Student: The target is [ribosomal protein bS18]-alanine N-acetyltransferase from Synechococcales.

Target sequence: MVTGPAPLSLSDLAACLQLDQQALGGLWTESQWRTELQEASRPGVGLWQGEALVAMACGWLILDELHITVVAVDPQWRRLGLGQQVLAALLAEARGRAASRATLEVATGNGAARGLYARFGFRDAGIRRGYYRSGEDALIQWLDLRT

Starting minibinder: DLEAEIERLKNASASDPAEGTLEYERALRLAQLNGEIEILSEEFRDGKVTVRLTYRGKPYELVYPHAPASQQ

A model of the two together, with the target as the first chain:
Amino acid sequence: MVTGPAPLSLSDLAACLQLDQQALGGLWTESQWRTELQEASRPGVGLWQGEALVAMACGWLILDELHITVVAVDPQWRRLGLGQQVLAALLAEARGRAASRATLEVATGNGAARGLYARFGFRDAGIRRGYYRSGEDALIQWLDLRT
Amino acid sequence: DLEAEIERLKNASASDPAEGTLEYERALRLAQLNGEIEILSEEFRDGKVTVRLTYRGKPYELVYPHAPASQQ
Repeated sequence: MVTGPAPLSLSDLAACLQLDQQALGGLWTESQWRTELQEASRPGVGLWQGEALVAMACGWLILDELHITVVAVDPQWRRLGLGQQVLAALLAEARGRAASRATLEVATGNGAARGLYARFGFRDAGIRRGYYRSGEDALIQWLDLRT
Repeated sequence: DLEAEIERLKNASASDPAEGTLEYERALRLAQLNGEIEILSEEFRDGKVTVRLTYRGKPYELVYPHAPASQQ
């Protein structure tokens, strides 16, 4: 039974590293994850199957803006709406902390993520060319959280 | 101190500041939102970003590794 969404904290460091490796191929170092999980301005939420973290979403709260940095779902748990659940929870946290907008980058070829973001009402706002290590472009998207 | 962070990033192209990259990106975003800097351009290549900006009317060019946002 999947439980959560629940806030991520430093006690979840090992679980975040494991999911990062499984879903994202090791996006951040242990030191970077430690910093992200210790800071109140860097909210993260997770979904759990027992003691296993199966989905997470993280971002930075900067003034009135949430910059979403990670949305990850365990490959064995994809297509079950978990990405939508963690993203909804992260946005709710940001709204509760008076954020007026959210922004993110998404790979132009990542149809699944783009579809998810479109359902939340994210709109295209620009392109960062060559943004990913593969050389792929990123779409910059924005969401007005006041609506 | 924003001016100190700009000078540190300006010099980082000769060293690898990988552990501090997320902190630099957050600091630049905060400064941009506060109106303290103006980002003139961003260029991503070979795992690095080149940012050209103005601060207090003075131009800066910063080069540092970037940690792209990711979804799976």

Tutor: Every structure and every verdict on binding here comes from computation, not measurement.

Student: The first mutant is L30I. In the binder's second helix, L30 rests against target I62 and L63. What happens?

Tutor: Predicted affinity falls, and the binder has no reliable placement. Isoleucine is just as hydrophobic but branches nearer the backbone, so it may fit this patch, or the helix, less well.

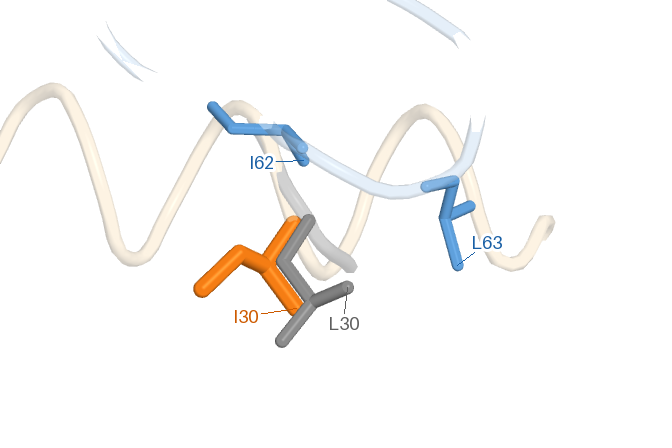
L30I beside target I62 and L63, with the old side chain gray, the new one orange and target residues blue. In every panel, a dashed line is a polar contact in that particular model; the text goes by what most predictions agree on, which may be fewer bonds.

Student: What about A18L, L22F and S70N? In that helix, A18's backbone hydrogen-bonds to target Q32, and L22 touches target W28, Q32, E36 and W60. Loop residue S70 pairs its backbone with target T69.

Tutor: Predicted affinity holds about steady, so we keep the starting design. Both backbone bonds survive and N70 reaches target L27, but F22 misses E36 and binder R26 leaves W60. Gains and losses may cancel.

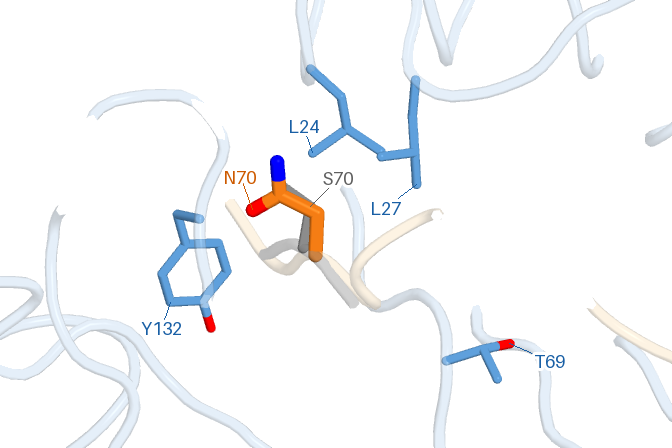
S70N with target L24, L27, T69 and Y132.

Student: Suppose L22W replaces that same leucine, along with F44Y. On the binder's first strand, F44 lies against target R128 and Y131.

Tutor: The pair is predicted to diminish binding, with no trustworthy pose. Tryptophan's bulk or tyrosine's added hydroxyl could be responsible.

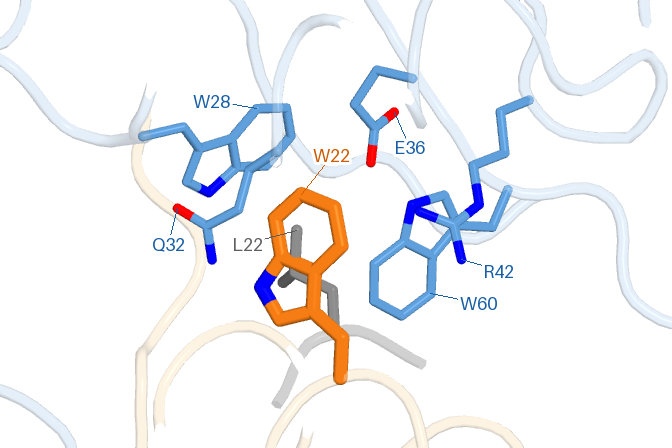
L22W with target W28, Q32, E36, R42 and W60.

Student: And L33M with A69M? Helical L33 touches target I62 and E65, while loop residue A69 hydrogen-bonds through its backbone to target Y131.

Tutor: Predicted affinity drops, and the docking is uncertain. A long methionine might crowd the loop, but neither swap can be singled out.

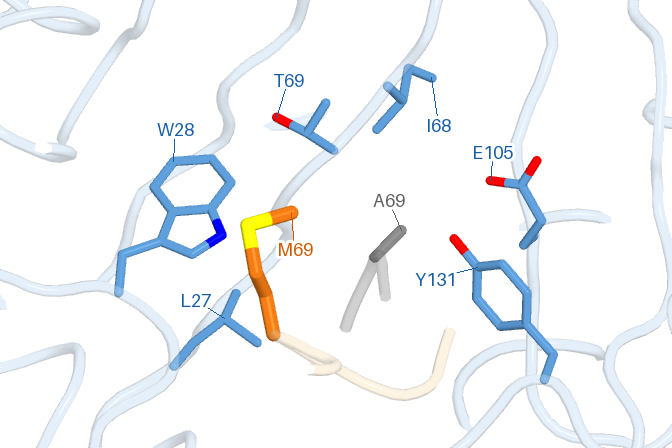
A69M overlaid on the earlier pose, with target L27, W28, I68, T69, E105 and Y131.

Student: Next, F44Y comes with E19D and R29E in the helix. E19 hydrogen-bonds to target S31, and R29 touches target I62 and forms a salt bridge with E65.

Tutor: This is predicted to be very harmful, and no clear pose emerges. R29E would turn attraction to E65 into repulsion, a plausible cause, though the other swaps may contribute.

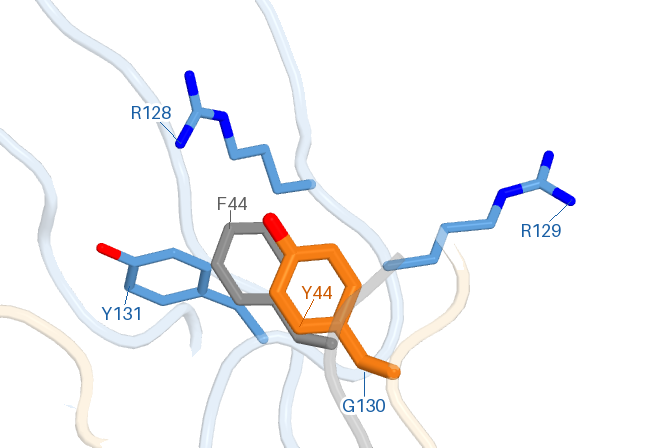
F44Y with target R128, R129, G130 and Y131.

Student: How do Q32R, A67Q and S70N fare? The binder's helical Q32 and loop residue A67 have no lasting target contacts, and S70 has its backbone bond to target T69.

Tutor: Predicted affinity rises, making this the current lead. Binder Q67 hydrogen-bonds to target Q32 and the backbone of L27. N70 keeps its backbone bond and nestles against target L24 and L27, while R32 finds no steady partner. The binder shifts, bringing its D16 against target Q32 and losing the E19–S31, L22–W28 and E23–R42 binder–target contacts. Better loop anchoring may explain the gain, though the credit belongs to the set.

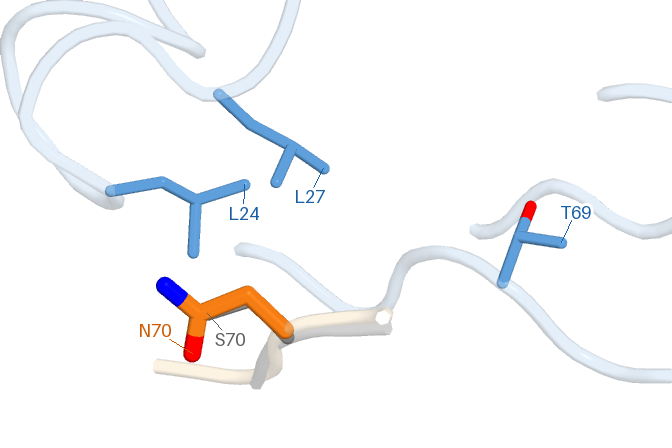
S70N with target L24, L27 and T69.

Student: What does H66F do alone? That loop histidine leans on target Y131.

Tutor: It is predicted to boost binding and joins the current lead. F66 touches the same tyrosine, so the contacts alone don't explain it. Perhaps a less polar ring suits that aromatic neighbour better.

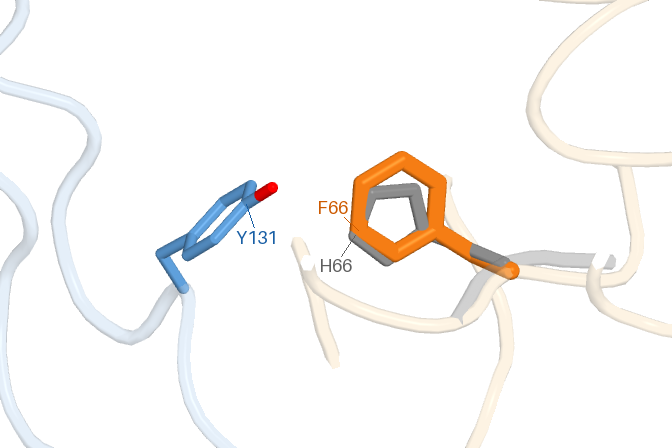
H66F with target Y131.

Student: Now D16W and E42G. Loop residue D16 touches and hydrogen-bonds to target Q32, and strand residue E42 forms a salt bridge with target R128.

Tutor: Predicted affinity falls sharply, leaving no dependable pose. Both swaps remove polar partners for the target, and glycine may also loosen the strand.

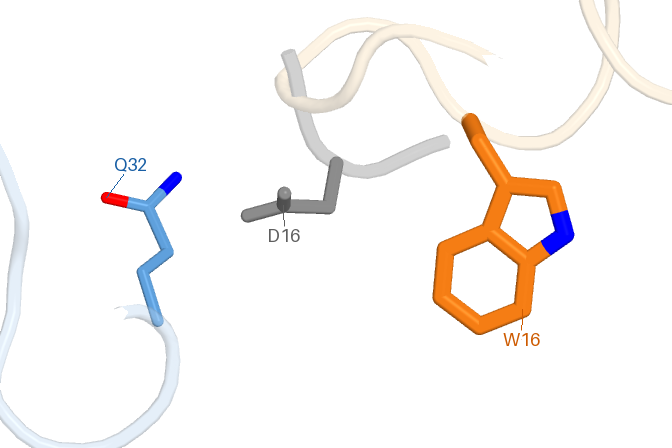
D16W overlaid on the earlier pose, with target Q32.

Student: What of L22G with E25Q? L22 now sits against target W60 and I62. Helical E25 touches target H67 and bridges to R128, but lies near the similarly charged E105.

Tutor: Together they are predicted to diminish binding greatly. G22 only grazes W60, while Q25 touches I62 and H67 without the salt bridge. Binder R32 gains a bridge to target E65, but binder E19 loses one to target R42. Stripping away the leucine probably costs both hydrophobic contact and helix stability.

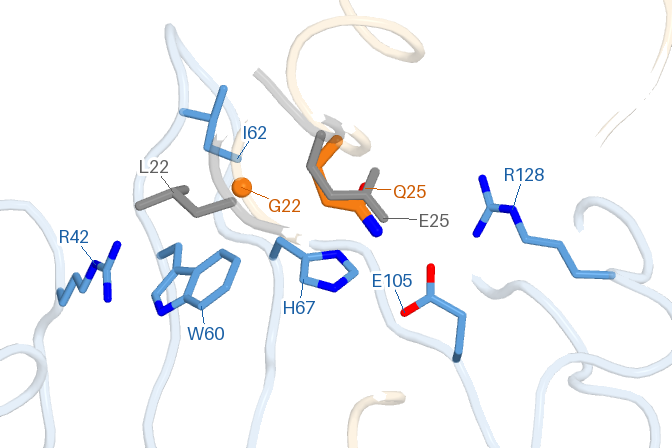
E25Q and L22G with target R42, W60, I62, H67, E105 and R128.

Student: Take L22I, E42L and Q71S. L22 covers target W60 and I62, E42 pairs with target R128, and the backbone of Q71, in the binder's tail, hydrogen-bonds to target N110.

Tutor: Predicted affinity plunges, and the placement is unreliable. Leucine cannot make E42's salt bridge, a loss shared with the E42G mutant, but both mutants carry other swaps.

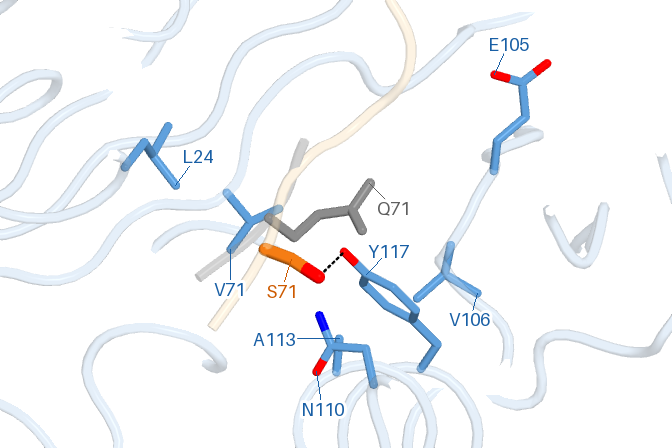
Q71S with target L24, V71, E105, V106, N110, A113 and Y117.

Student: And A18L with E25Q? A18 touches target Q32, and E25 still lies by target H67, R128 and E105.

Tutor: These are predicted to be helpful, and both enter the current lead. L18 spreads across target W28, Q32, E36 and W60, the patch L22 occupied at the start. Q25 touches W60 and H67 and hydrogen-bonds to E105. Filling that patch and relieving the repulsion may outweigh the lost R128 bridge and A69's lost bond to target Y131. This also points to L22G as the trouble in the earlier E25Q mutant.

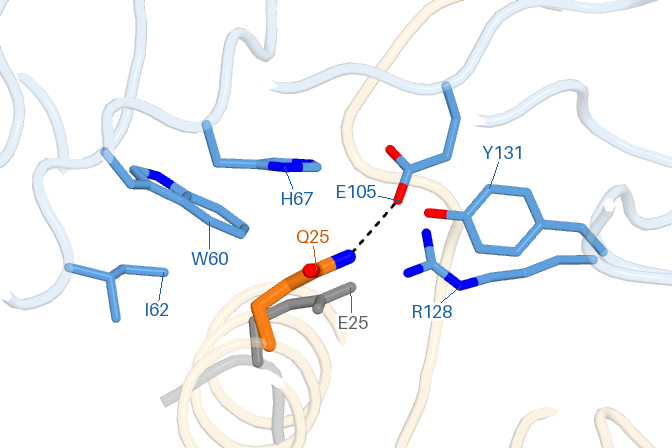
E25Q with target W60, I62, H67, E105, R128 and Y131.

Student: How about L22M and R26Y? L22 contacts target W60 and I62, and R26, a helical turn along, just brushes I62.

Tutor: Predicted affinity falls steeply. The pose shifts, with M22 against target W28, Q32, E36 and W60. Y26 touches target R42, W60 and I62 and hydrogen-bonds to S41. However, binder D16 loses target Q32, and binder E23 gains a bridge to R42 while nearing acidic E36. The new contacts seem to come at the expense of a better arrangement.

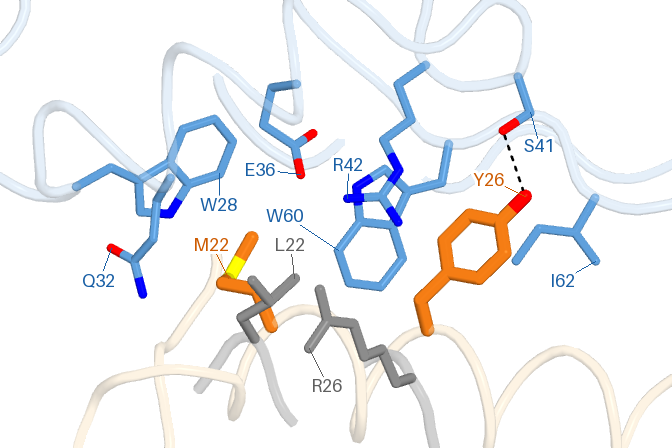
L22M and R26Y, with the old binder overlaid on the new pose, beside target W28, Q32, E36, S41, R42, W60 and I62.

Student: What if L22D alone replaces the leucine on target W60 and I62?

Tutor: It is predicted to be severely harmful, with no credible pose. Here the swap is isolated, and the likely reason is the cost of burying a short, charged side chain against hydrophobic ones.

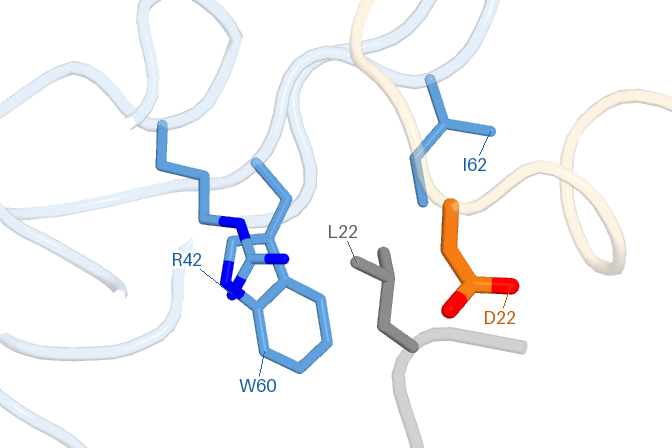
L22D overlaid on the earlier pose, with target R42, W60 and I62.

Student: Consider L18F, L22Y and R29Q. L18 touches target W28, Q32, E36 and W60, and L22 touches W60 and I62. R29 lies along target I62, L63 and E65, bridging to D64 and E65 near the positive R101.

Tutor: Predicted affinity drops a long way. F18 loses E36, Y22 adds target R42, and Q29 trades its salt bridges for a hydrogen bond to E65. The missing charge may matter, or the rings may fit less snugly than leucines.

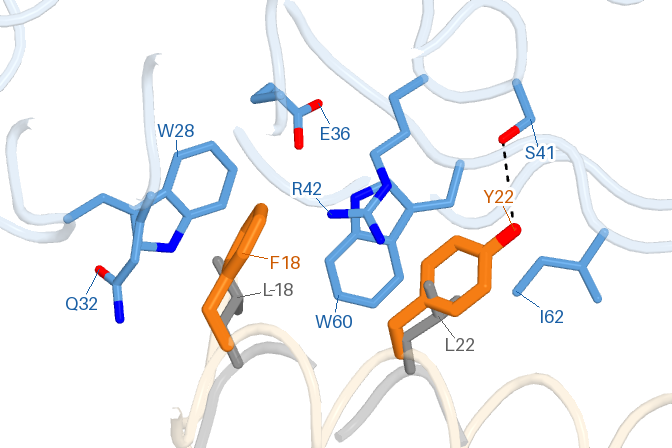
L18F and L22Y with target W28, Q32, E36, S41, R42, W60 and I62.

Student: And L22V with F44L? L22 has its W60 and I62 contacts, and F44 rests on target R128, G130 and Y131.

Tutor: The combination is predicted to diminish binding heavily, and the pose is unresolved. Both residues stay hydrophobic but shrink, which suggests that reach and shape matter at one site or both.

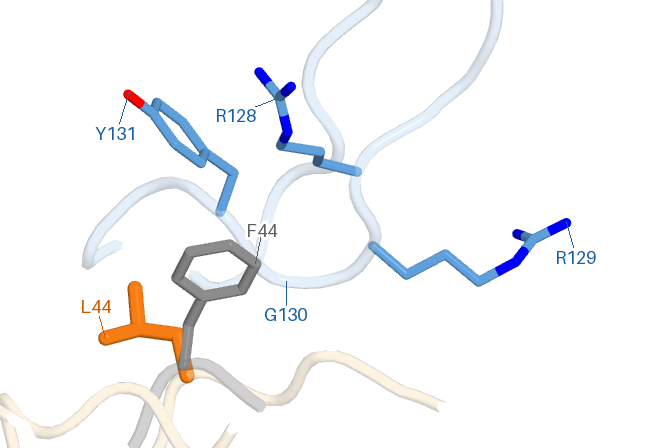
F44L overlaid on the earlier pose, with target R128, R129, G130 and Y131.

Student: What about R29K and L33K? R29 bridges to target D64 and E65 near R101, while L33 only skims target L63.

Tutor: Predicted affinity rises, and this becomes the current lead. K29 keeps the I62 contact and E65 bridge, hydrogen-bonds to target H67 and T103, and no longer sits close to R101. K33 lies along L63 and takes over the D64 bridge, and binder R32 settles against E65 and R101. Lysine probably suits this edge because its carbon chain covers hydrophobic residues while its tip reaches the acids.

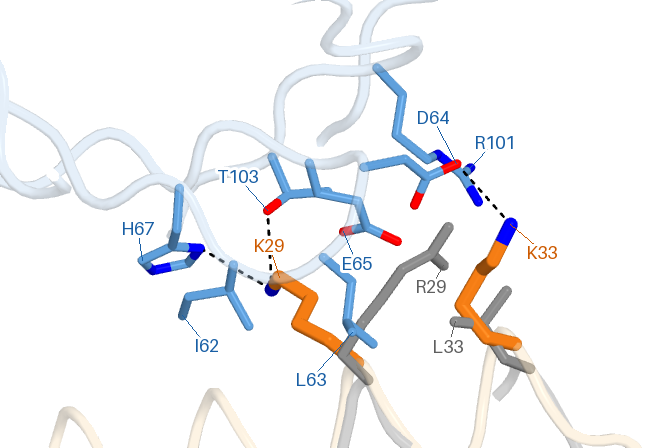
R29K and L33K with target I62, L63, D64, E65, H67, R101 and T103.

Student: Then R45K, on the first strand, where R45 has no persistent target contact?

Tutor: It is predicted to be harmless, with no real gain, so the current lead stays. K45 finds no partner either, as might be expected of a like-for-like swap outside the interface. Binder A69's loss of contact with target T69 seems to matter little.

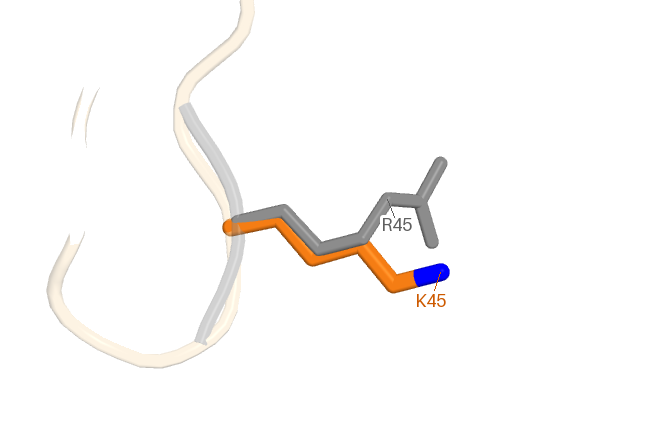
R45K, with no target residue near enough to draw.

Student: Which design is best overall?

Tutor: The R29K and L33K mutant, which also carries A18L, E25Q, Q32R, H66F, A67Q and S70N. Its predicted affinity is far above the starting design's, and its interface is modelled with confidence.

Final sequence: DLEAEIERLKNASASDPLEGTLEYQRALKLARKNGEIEILSEEFRDGKVTVRLTYRGKPYELVYPFQPANQQ

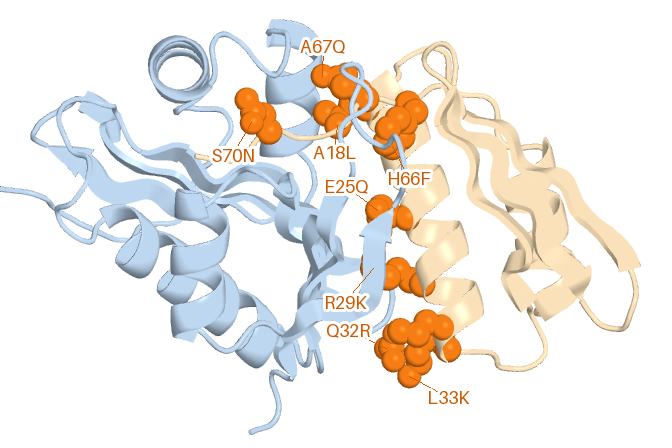
The final complex, with the target pale blue, the binder pale orange and side chains that differ from the start as orange spheres.

Student: So what does this target want from a binder?

Tutor: The predictions favor leucines at binder positions 18 and 22, covering target W28, W60 and I62. Further along the helix, they favor neutral, polar Q25 beside target E105, then positive side chains at 29, 32 and 33 facing target D64 and E65.

Around target R128, Y131 and Y132, they favor the binder's acidic E42, aromatic F44 and F66, and P68. Binder D16 and Q67 supply hydrogen bonds to target Q32, N70 rests against target L27, and the tail's backbone bonds to target V71 and N110.

They argue most directly against aspartate at 22 and isoleucine at 30. Other replacements at 22 never bring a predicted gain, and mutants that remove the charge at 29 or 42, or replace F44, all lose predicted affinity. Those swaps come in combinations, so each warning is less certain.